Design review of a nanobody against the small subunit of molybdopterin converting factor

The starting design was a 113-residue nanobody modelled against the small subunit of molybdopterin converting factor from Actinomycetes. It sat across a largely helical face of the target and an adjoining loop, using all three CDRs and part of its framework. Nothing here was measured: the structures were predicted, and every judgement about binding was inferred from them.

Target sequence: MAEPGPVSGPRVVVVTLRYYAAARAAAGVDSEKVELPAPATVADALAVGVHRHGDVLERVLRRCSYLLGEVAVHTAATAVTDGDAIDVLPPFAGG

Starting nanobody: DVQLQASGGGSVQAGGSLRLSCVASQNVEDLLSVGWYRQVPGSQRERVALILGPLIKYAGSVEGRFTISRDNAKNSIYLQMNNLKPEDSAVYYCRADQGGSYWGQGTQVTVSS

Co-folded model of the target and the binder:
Amino acid sequence: MAEPGPVSGPRVVVVTLRYYAAARAAAGVDSEKVELPAPATVADALAVGVHRHGDVLERVLRRCSYLLGEVAVHTAATAVTDGDAIDVLPPFAGG
Amino acid sequence: DVQLQASGGGSVQAGGSLRLSCVASQNVEDLLSVGWYRQVPGSQRERVALILGPLIKYAGSVEGRFTISRDNAKNSIYLQMNNLKPEDSAVYYCRADQGGSYWGQGTQVTVSS
């Protein structure tokens, strides 16, 4: 099967945001997919979440930690690739 | 921890301009979000402007007059405030988020009519 050149225009990556505890309550959904133009970062994905769900989610995100796959995210500039999942983990959420 | 140092406040006549600056102790490009808030005595802090990735948001009362920006080379966040009004008088705080929220010391802005 020949691989034709990429379709004209920017690449798109699809990542999944998974919301837990207070973040789930703020987003109103357990998870969602976001499309991002490549190259993309964790911050880019979270910005889509804030755009969709508003200031309540933005406030919760300030106190969250994040996993990309099973790896802790130490900087918001961490790159994401197509098919990645980001876990949005509020601190001390009900033990 | 992120240390933030805000500056640029002062007194100005209505219609004037000021530029606030906030220097961060870490690379600003590594932060989840950065923003400016303001507070008048007796009120809660109000978000004025936010950068989160490609998302930029402004309070409705300042949209079109204020511009938030960042300069990654200088580890700095700015708030350009144009066409200032007396109701913009407040203490302005910069804020950053990276696994927690960090606040700068306030800088007073006073706009006289």

Residues are numbered sequentially along each chain, not by an antibody scheme. In CDR1, Asp30 met the target loop at Thr75 and Ala76, while Leu32 lay against the target's Leu46, Leu61, Tyr66 and Ala76. In CDR2, Leu52, Pro54 and Leu55 covered the target helix from Asp44 to Val50. Much of the rest was charged. The binder's Arg47 and Lys57 formed salt bridges with the target's Asp55, Arg47 and Arg95 did so with its Glu58, and Tyr37 and CDR3 gathered around its Arg62.

Round 1 made the mutation Asp30Gly in CDR1. The aspartate had rested against the target's Thr75 and hydrogen bonded to it, with a further main-chain bond to Ala76. The variant was a far better predicted binder and became the current lead, the design on which further mutations were made. Gly30 kept only the bond to Ala76. The lost contacts do not explain the gain, though glycine may have let the loop settle with less strain.

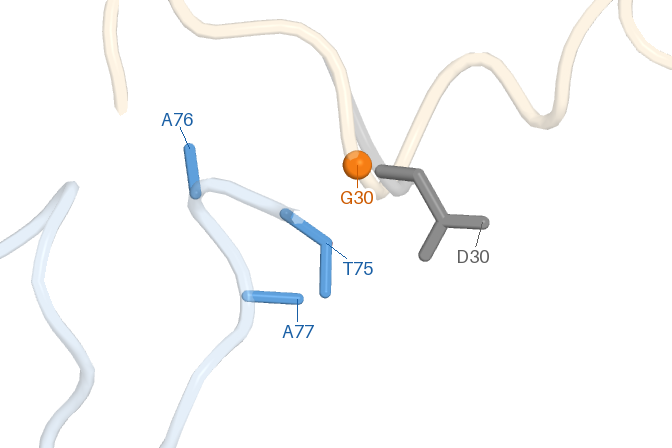
Asp30Gly beside target residues Thr75, Ala76 and Ala77, with the old side chain in gray, the new residue in orange and the target in blue. Only one of the repeated predictions is pictured each time, with dashes for its possible hydrogen bonds; some don't hold up in repeat predictions, and the text doesn't count them.

Round 2 tried Leu32Ile, also in CDR1, where the leucine now leaned on the target's Leu46 and Leu61. This was predicted to diminish binding sharply, and the lead kept leucine. The variant could not be placed on the target with confidence. Isoleucine is just as large and hydrophobic but branches nearer the backbone, so shape probably mattered here.

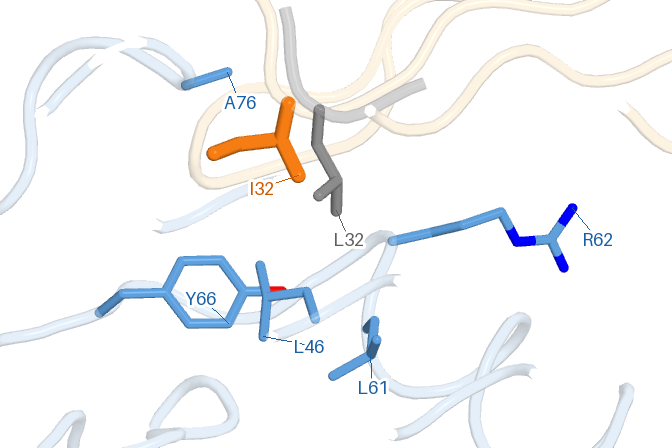
Leu32Ile with the target's Leu46, Leu61, Tyr66 and Ala76.

In round 3, Leu32Asp put an acid in place of the same leucine and its contacts with the target's Leu46 and Leu61. The result was a much poorer predicted binder and was dropped. No reliable pose emerged. A carboxylate is costly to strip of water, and these nonpolar neighbours would likely have offered little in return.

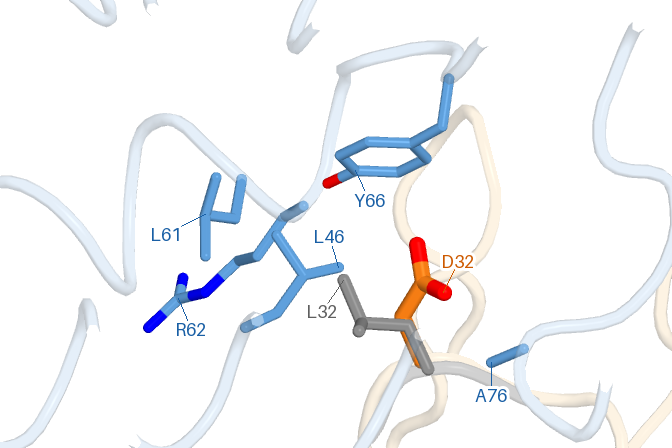
Leu32Asp laid onto the earlier design's pose, near the target's Leu46, Leu61 and Tyr66.

Round 4 turned to CDR3 with Arg95Trp. The arginine had formed a salt bridge with the target's Glu58 while lying against Arg62, despite their like charges. Predicted binding was greatly diminished, and arginine stayed. There was no dependable complex to inspect, but tryptophan could not have replaced the charge pairing, and its rigid ring may have fitted badly.

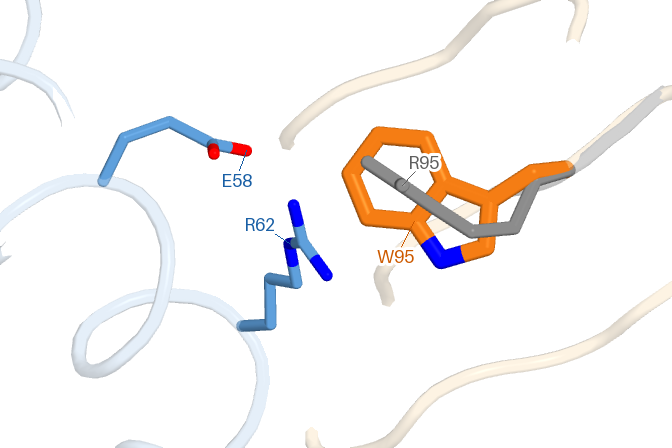
Arg95Trp overlaid on the earlier design's pose, with the target's Glu58 and Arg62.

Round 5 introduced Pro54Ser in CDR2, where the proline had sat against the target's Asp44 and Ala47. The mutation was predicted to boost binding and joined Gly30 in the current lead. Ser54 exchanged that packing for a backbone hydrogen bond to Asp44. Proline has no amide hydrogen to donate, so freeing the backbone to meet this acid was a plausible source of the gain.

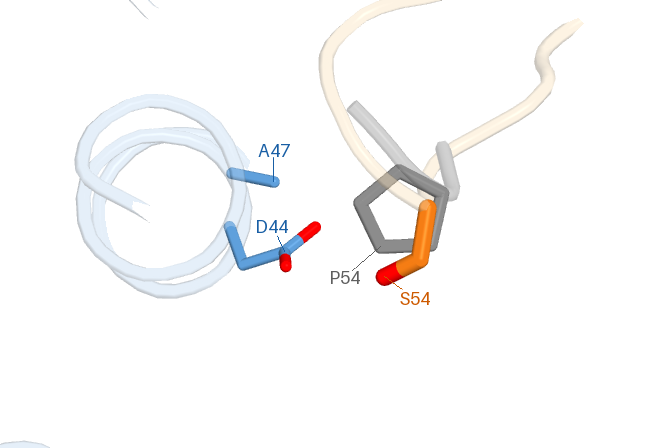
Pro54Ser next to the target's Asp44 and Ala47.

Round 6 tested Gly99Ala in CDR3, at a glycine whose main chain was then hydrogen bonded to that of the target's Arg62. Predicted binding was essentially unchanged, and the lead retained glycine. Ala99 lacked the bond and only brushed the target's Arg62 and Cys64, suggesting that this particular bond was dispensable.

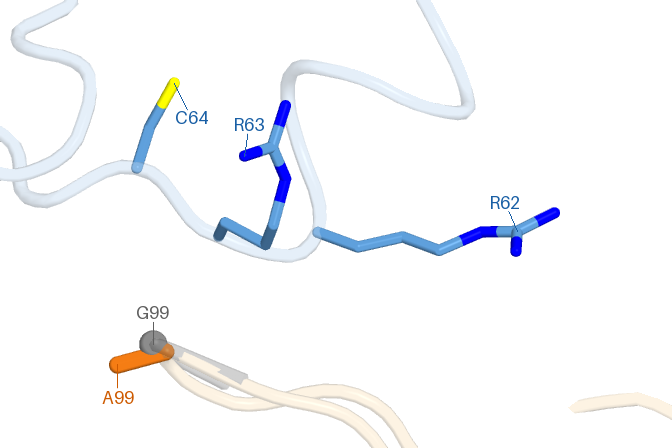
Gly99Ala alongside the target's Arg62, Arg63 and Cys64.

In round 7, Ser101Gly removed a CDR3 side chain that had only grazed the target's Arg62. The variant was a far poorer predicted binder and was set aside. Gly101 made no consistent contact, and the binder's Gly99 lost its bond to Arg62, although CDR1 gained contacts with the target's Thr75 and Tyr66. Since that bond had seemed dispensable, a likelier explanation was that serine helped hold CDR3 in shape.

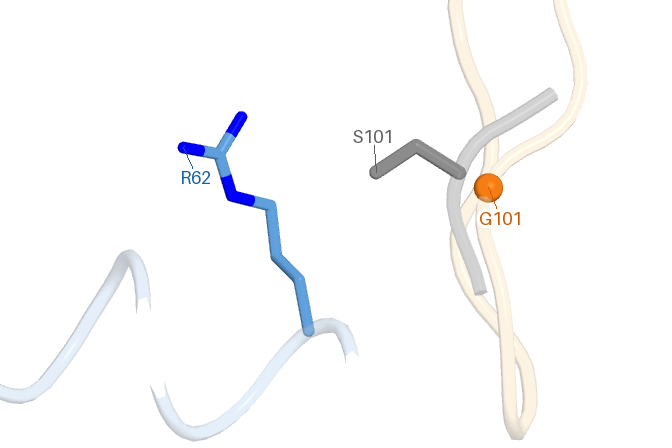
Ser101Gly and the target's Arg62.

Round 8 made Leu52Phe in CDR2, enlarging a residue that had touched the target's Leu46 and Ala47. This gave a better predicted binder, and the current lead now carried Gly30, Phe52 and Ser54. The ring kept the old contacts and also reached the target's Val50, Glu58 and Leu61, probably filling this mostly nonpolar patch more completely. Elsewhere, the binder's Gly30 gained a backbone hydrogen bond to Thr75 and its Leu32 met Ala43, while Gly99 let go of Arg62.

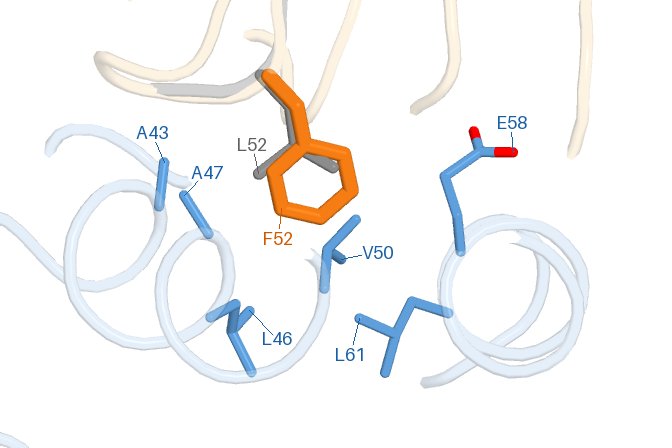
Leu52Phe among the target's Leu46, Ala47, Val50, Glu58 and Leu61.

Round 9 changed the next residue with Gly53Glu. The glycine had made only faint contact with the target's Ala43 and Asp44. The mutation was predicted to diminish binding severely and was not kept. The pose became uncertain, perhaps because there was little room for a side chain, especially an acidic one so near Asp44.

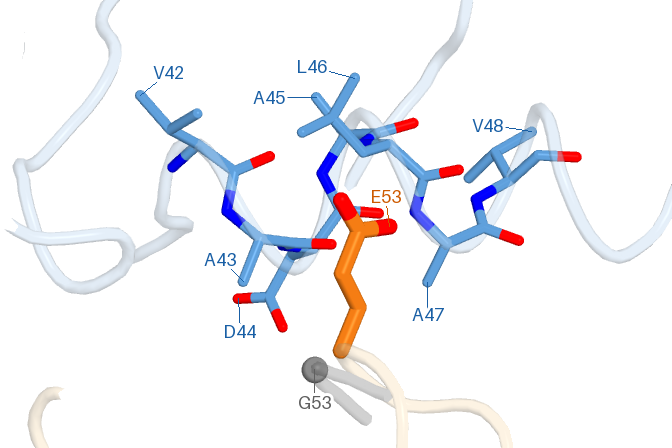
Gly53Glu laid onto the earlier design's pose, beside the target's Val42 to Val48.

Round 10 tried Ser101Pro at the serine that lightly touched the target's Arg62. It produced a much poorer predicted binder, so serine remained. Pro101 had no lasting contact with the target. The binder's Asp97 gained a salt bridge to Arg62, but its Arg95 lost the one to Glu58. With both flexible glycine and rigid proline disfavored, serine seemed to support a particular loop conformation.

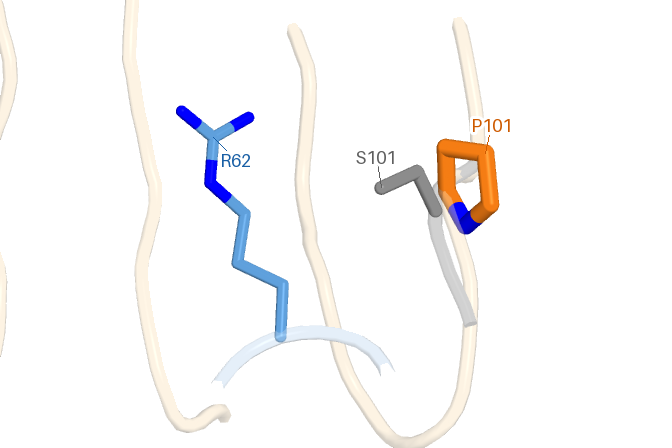
Ser101Pro near the target's Arg62.

In round 11, Glu29Leu replaced a CDR1 residue that just skimmed the target's Ala77. The variant was neither a better nor a poorer predicted binder, and the lead was left alone. Leucine made the same glancing contact, so this position probably lay too far out on the rim for the change to count.

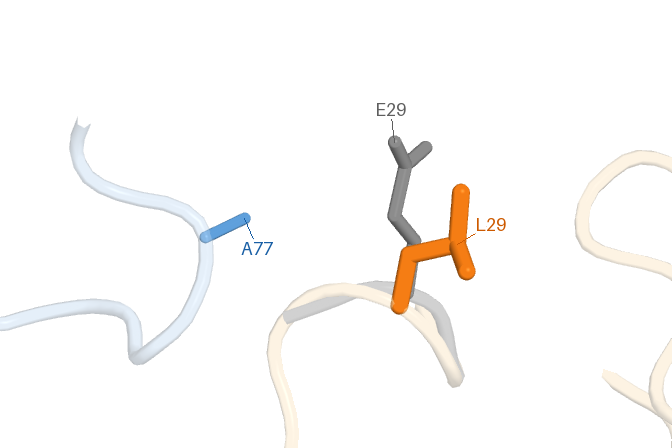
Glu29Leu beside the target's Ala77.

Round 12 tested Leu32Tyr, with the leucine by then nestled against the target's Ala43, Leu61 and Ala76. Tyrosine was predicted to diminish binding greatly and was rejected. No trustworthy pose was found. The large ring and its hydroxyl may have been more than this space could accept.

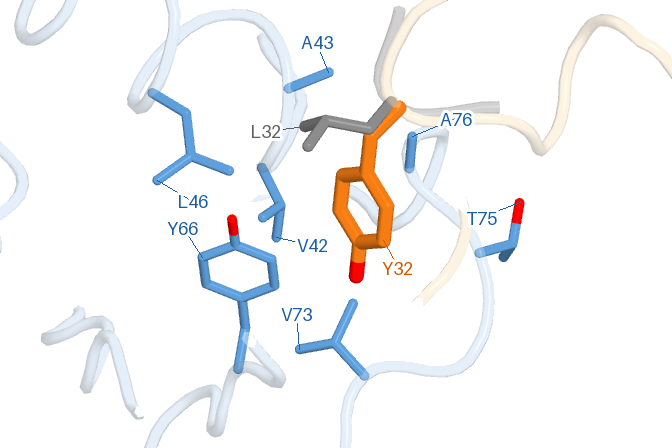
Leu32Tyr with target residues including Ala43, Leu46, Tyr66 and Ala76.

Round 13 made Leu50His in CDR2, where leucine had lain against the target's Glu58. The design was a far poorer predicted binder and went no further. His50 still touched Glu58 and added a hydrogen bond to it, but the binder's Arg95 lost its salt bridge there. Backbone bonds from Gly30 to the target's Thr75 and from Ser54 to its Asp44 also disappeared, while Asp97 paired with its Arg62. Histidine may have competed for Glu58 and shifted the whole interface.

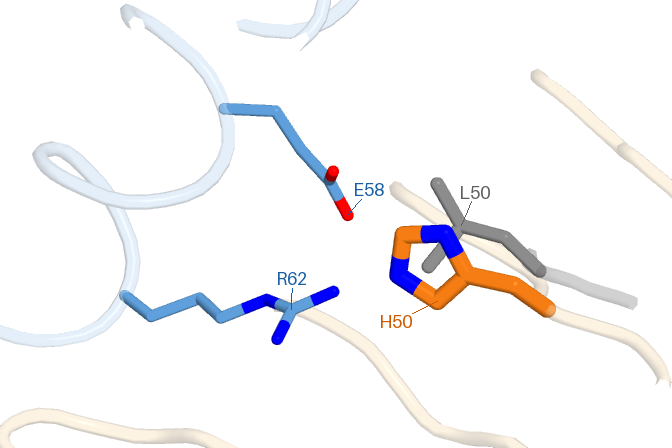
Leu50His with the target's Glu58 and Arg62.

Round 14 applied Ser54Pro, restoring the original residue where serine had made a backbone hydrogen bond to the target's Asp44. The reversal was predicted to diminish binding strongly, and Ser54 was retained. Proline rested on the target's Ala47 without that bond, which reinforced the inference that a free backbone amide was useful here.

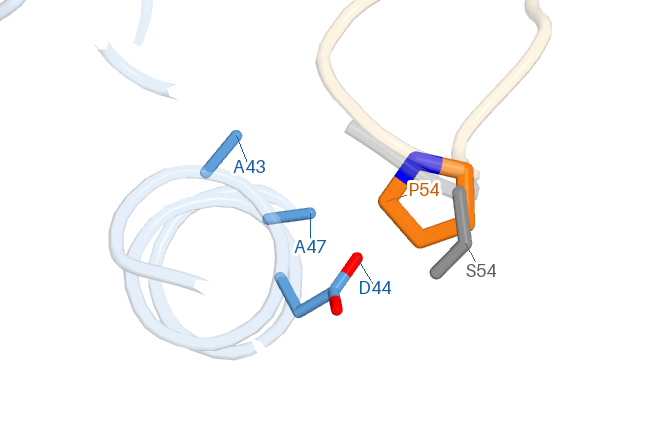
Ser54Pro near the target's Ala43, Asp44 and Ala47.

In round 15, Gly53Pro altered the glycine that sat in light contact with the target's Ala43 and Asp44. The variant, a much poorer predicted binder, was discarded. Its position on the target could not be established. Taken with the glutamate result, this suggested that the turn needed glycine's small size or its unusual backbone freedom.

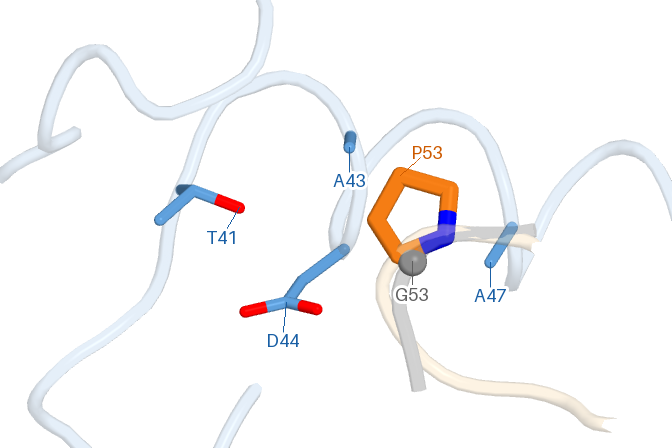
Gly53Pro overlaid on the earlier design's pose, with the target's Thr41, Ala43, Asp44 and Ala47.

Round 16 lengthened a CDR3 acid with Asp97Glu. The aspartate had pressed against the target's Arg62, close to the like-charged Glu58. Predicted binding was sharply diminished, and aspartate stayed. Glu97 still met Arg62, but the binder's Arg95 lost its salt bridge to Glu58. Farther off, Leu32 came away from the target's Ala43 and Leu61, and Leu55 picked up its His51. The extra methylene appeared to have nudged the nanobody out of position.

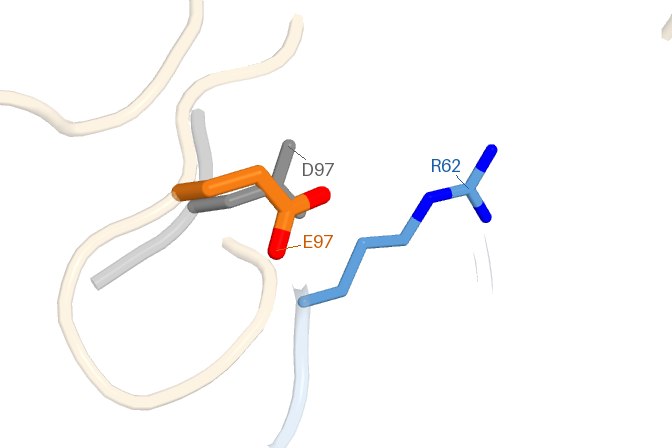
Asp97Glu beside the target's Arg62.

Round 17 tried Phe52Trp, where the phenyl ring had spanned the target's Leu46, Ala47, Val50, Glu58 and Leu61. This was a far poorer predicted binder, and the lead kept phenylalanine. Tryptophan preserved those contacts, reached the target's Ala43 and Arg62, and hydrogen bonded to the Ala43 backbone. The binder's Ser54, Leu55 and Asp97 gained contacts too. However, its Leu32, Leu50 and Leu55 parted from the target's Leu61, Glu58 and Val50, respectively, so the larger ring probably made room at its neighbours' expense.

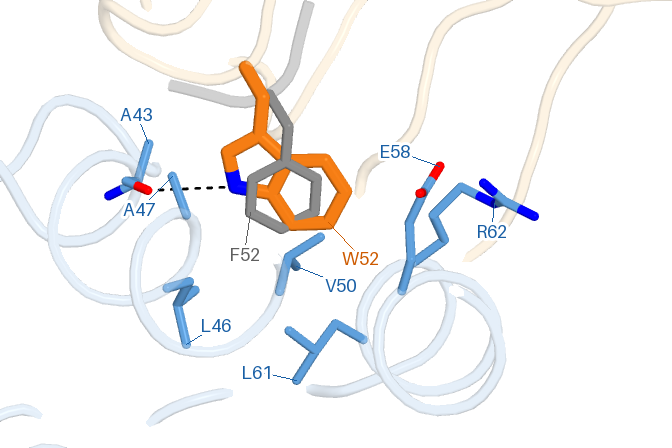
Phe52Trp among the target's Ala43, Leu46, Ala47, Val50, Glu58, Leu61 and Arg62.

Round 18 repeated Leu32Ile on the current lead, in which leucine touched the target's Ala43, Leu61 and Ala76. It was predicted to diminish binding, plainly though less severely than before, and was not adopted. Isoleucine settled against the target's Leu46 and Tyr66 instead, and the binder's Gly30 lost its backbone bond to Thr75. The different branching likely redirected the side chain and tugged on CDR1.

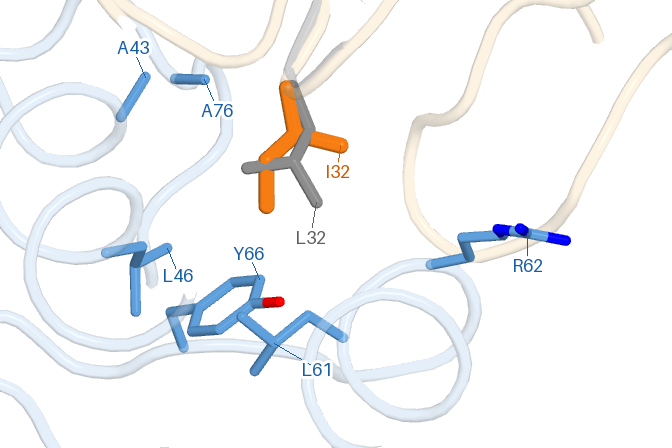
Leu32Ile with the target's Ala43, Leu46, Leu61, Tyr66 and Ala76.

In round 19, Ser33Ala removed the hydroxyl from a CDR1 residue that scarcely reached the target's Glu58. The outcome was a much poorer predicted binder, and serine was kept. Ala33 had no stable target contact. The binder's Tyr37 lost its hydrogen bond to Arg62 and its Arg95 lost the salt bridge to Glu58, while Asp97 paired with Arg62. The hydroxyl may have helped organize this polar cluster.

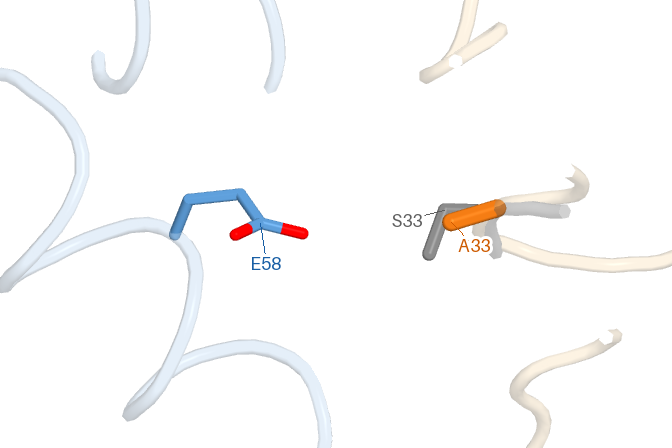
Ser33Ala next to the target's Glu58.

The best design overall was the lead from round 8, combining Asp30Gly, Leu52Phe and Pro54Ser. It was a far better predicted binder than the starting nanobody, and its interface was modelled with confidence.

Final nanobody: DVQLQASGGGSVQAGGSLRLSCVASQNVEGLLSVGWYRQVPGSQRERVALIFGSLIKYAGSVEGRFTISRDNAKNSIYLQMNNLKPEDSAVYYCRADQGGSYWGQGTQVTVSS

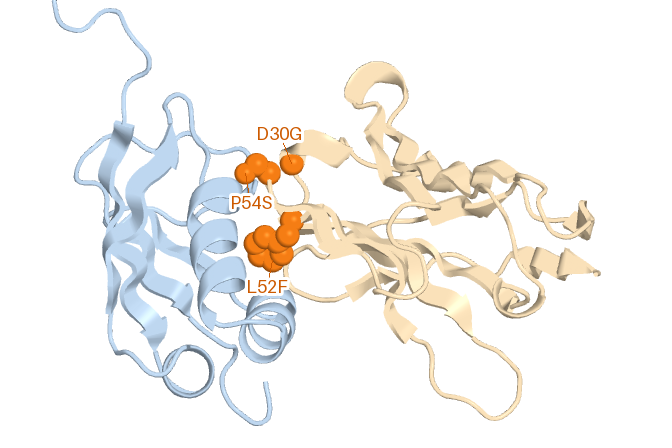
The whole final complex, with the target in pale blue, the binder in pale orange and the changes Asp30Gly, Leu52Phe and Pro54Ser as orange spheres.

Against this target, the predictions favored closely fitted hydrophobic side chains on the patch formed by its Ala43, Leu46, Ala47, Val50 and Leu61. That meant phenylalanine at binder position 52, ahead of both leucine and tryptophan, and leucine at 32, ahead of the beta-branched, acidic and aromatic alternatives tried. Around them, the preferred residues were small: glycine at 30, with its backbone against the target's Thr75 and Ala76, glycine at 53, and serine at 54, with its backbone free to bond to the target's Asp44.

On the charged side, the predictions favored keeping the binder's Arg95 paired with the target's Glu58, supported by Ser33, Leu50, Asp97 and Ser101. Every variant seen to lose that salt bridge was a far poorer predicted binder, and a new one between the binder's Asp97 and the target's Arg62 never made up for it. The binder's Tyr37, Arg47, Leu55, Lys57 and Gly100 also held contacts but were never varied, while positions 29 and 99 each tolerated the one change tried. The predictions argued against proline at 53, 54 or 101, extra bulk beyond leucine at 32, phenylalanine at 52 or aspartate at 97, and treating the serines at 33 and 101 as expendable because they hardly touched the target.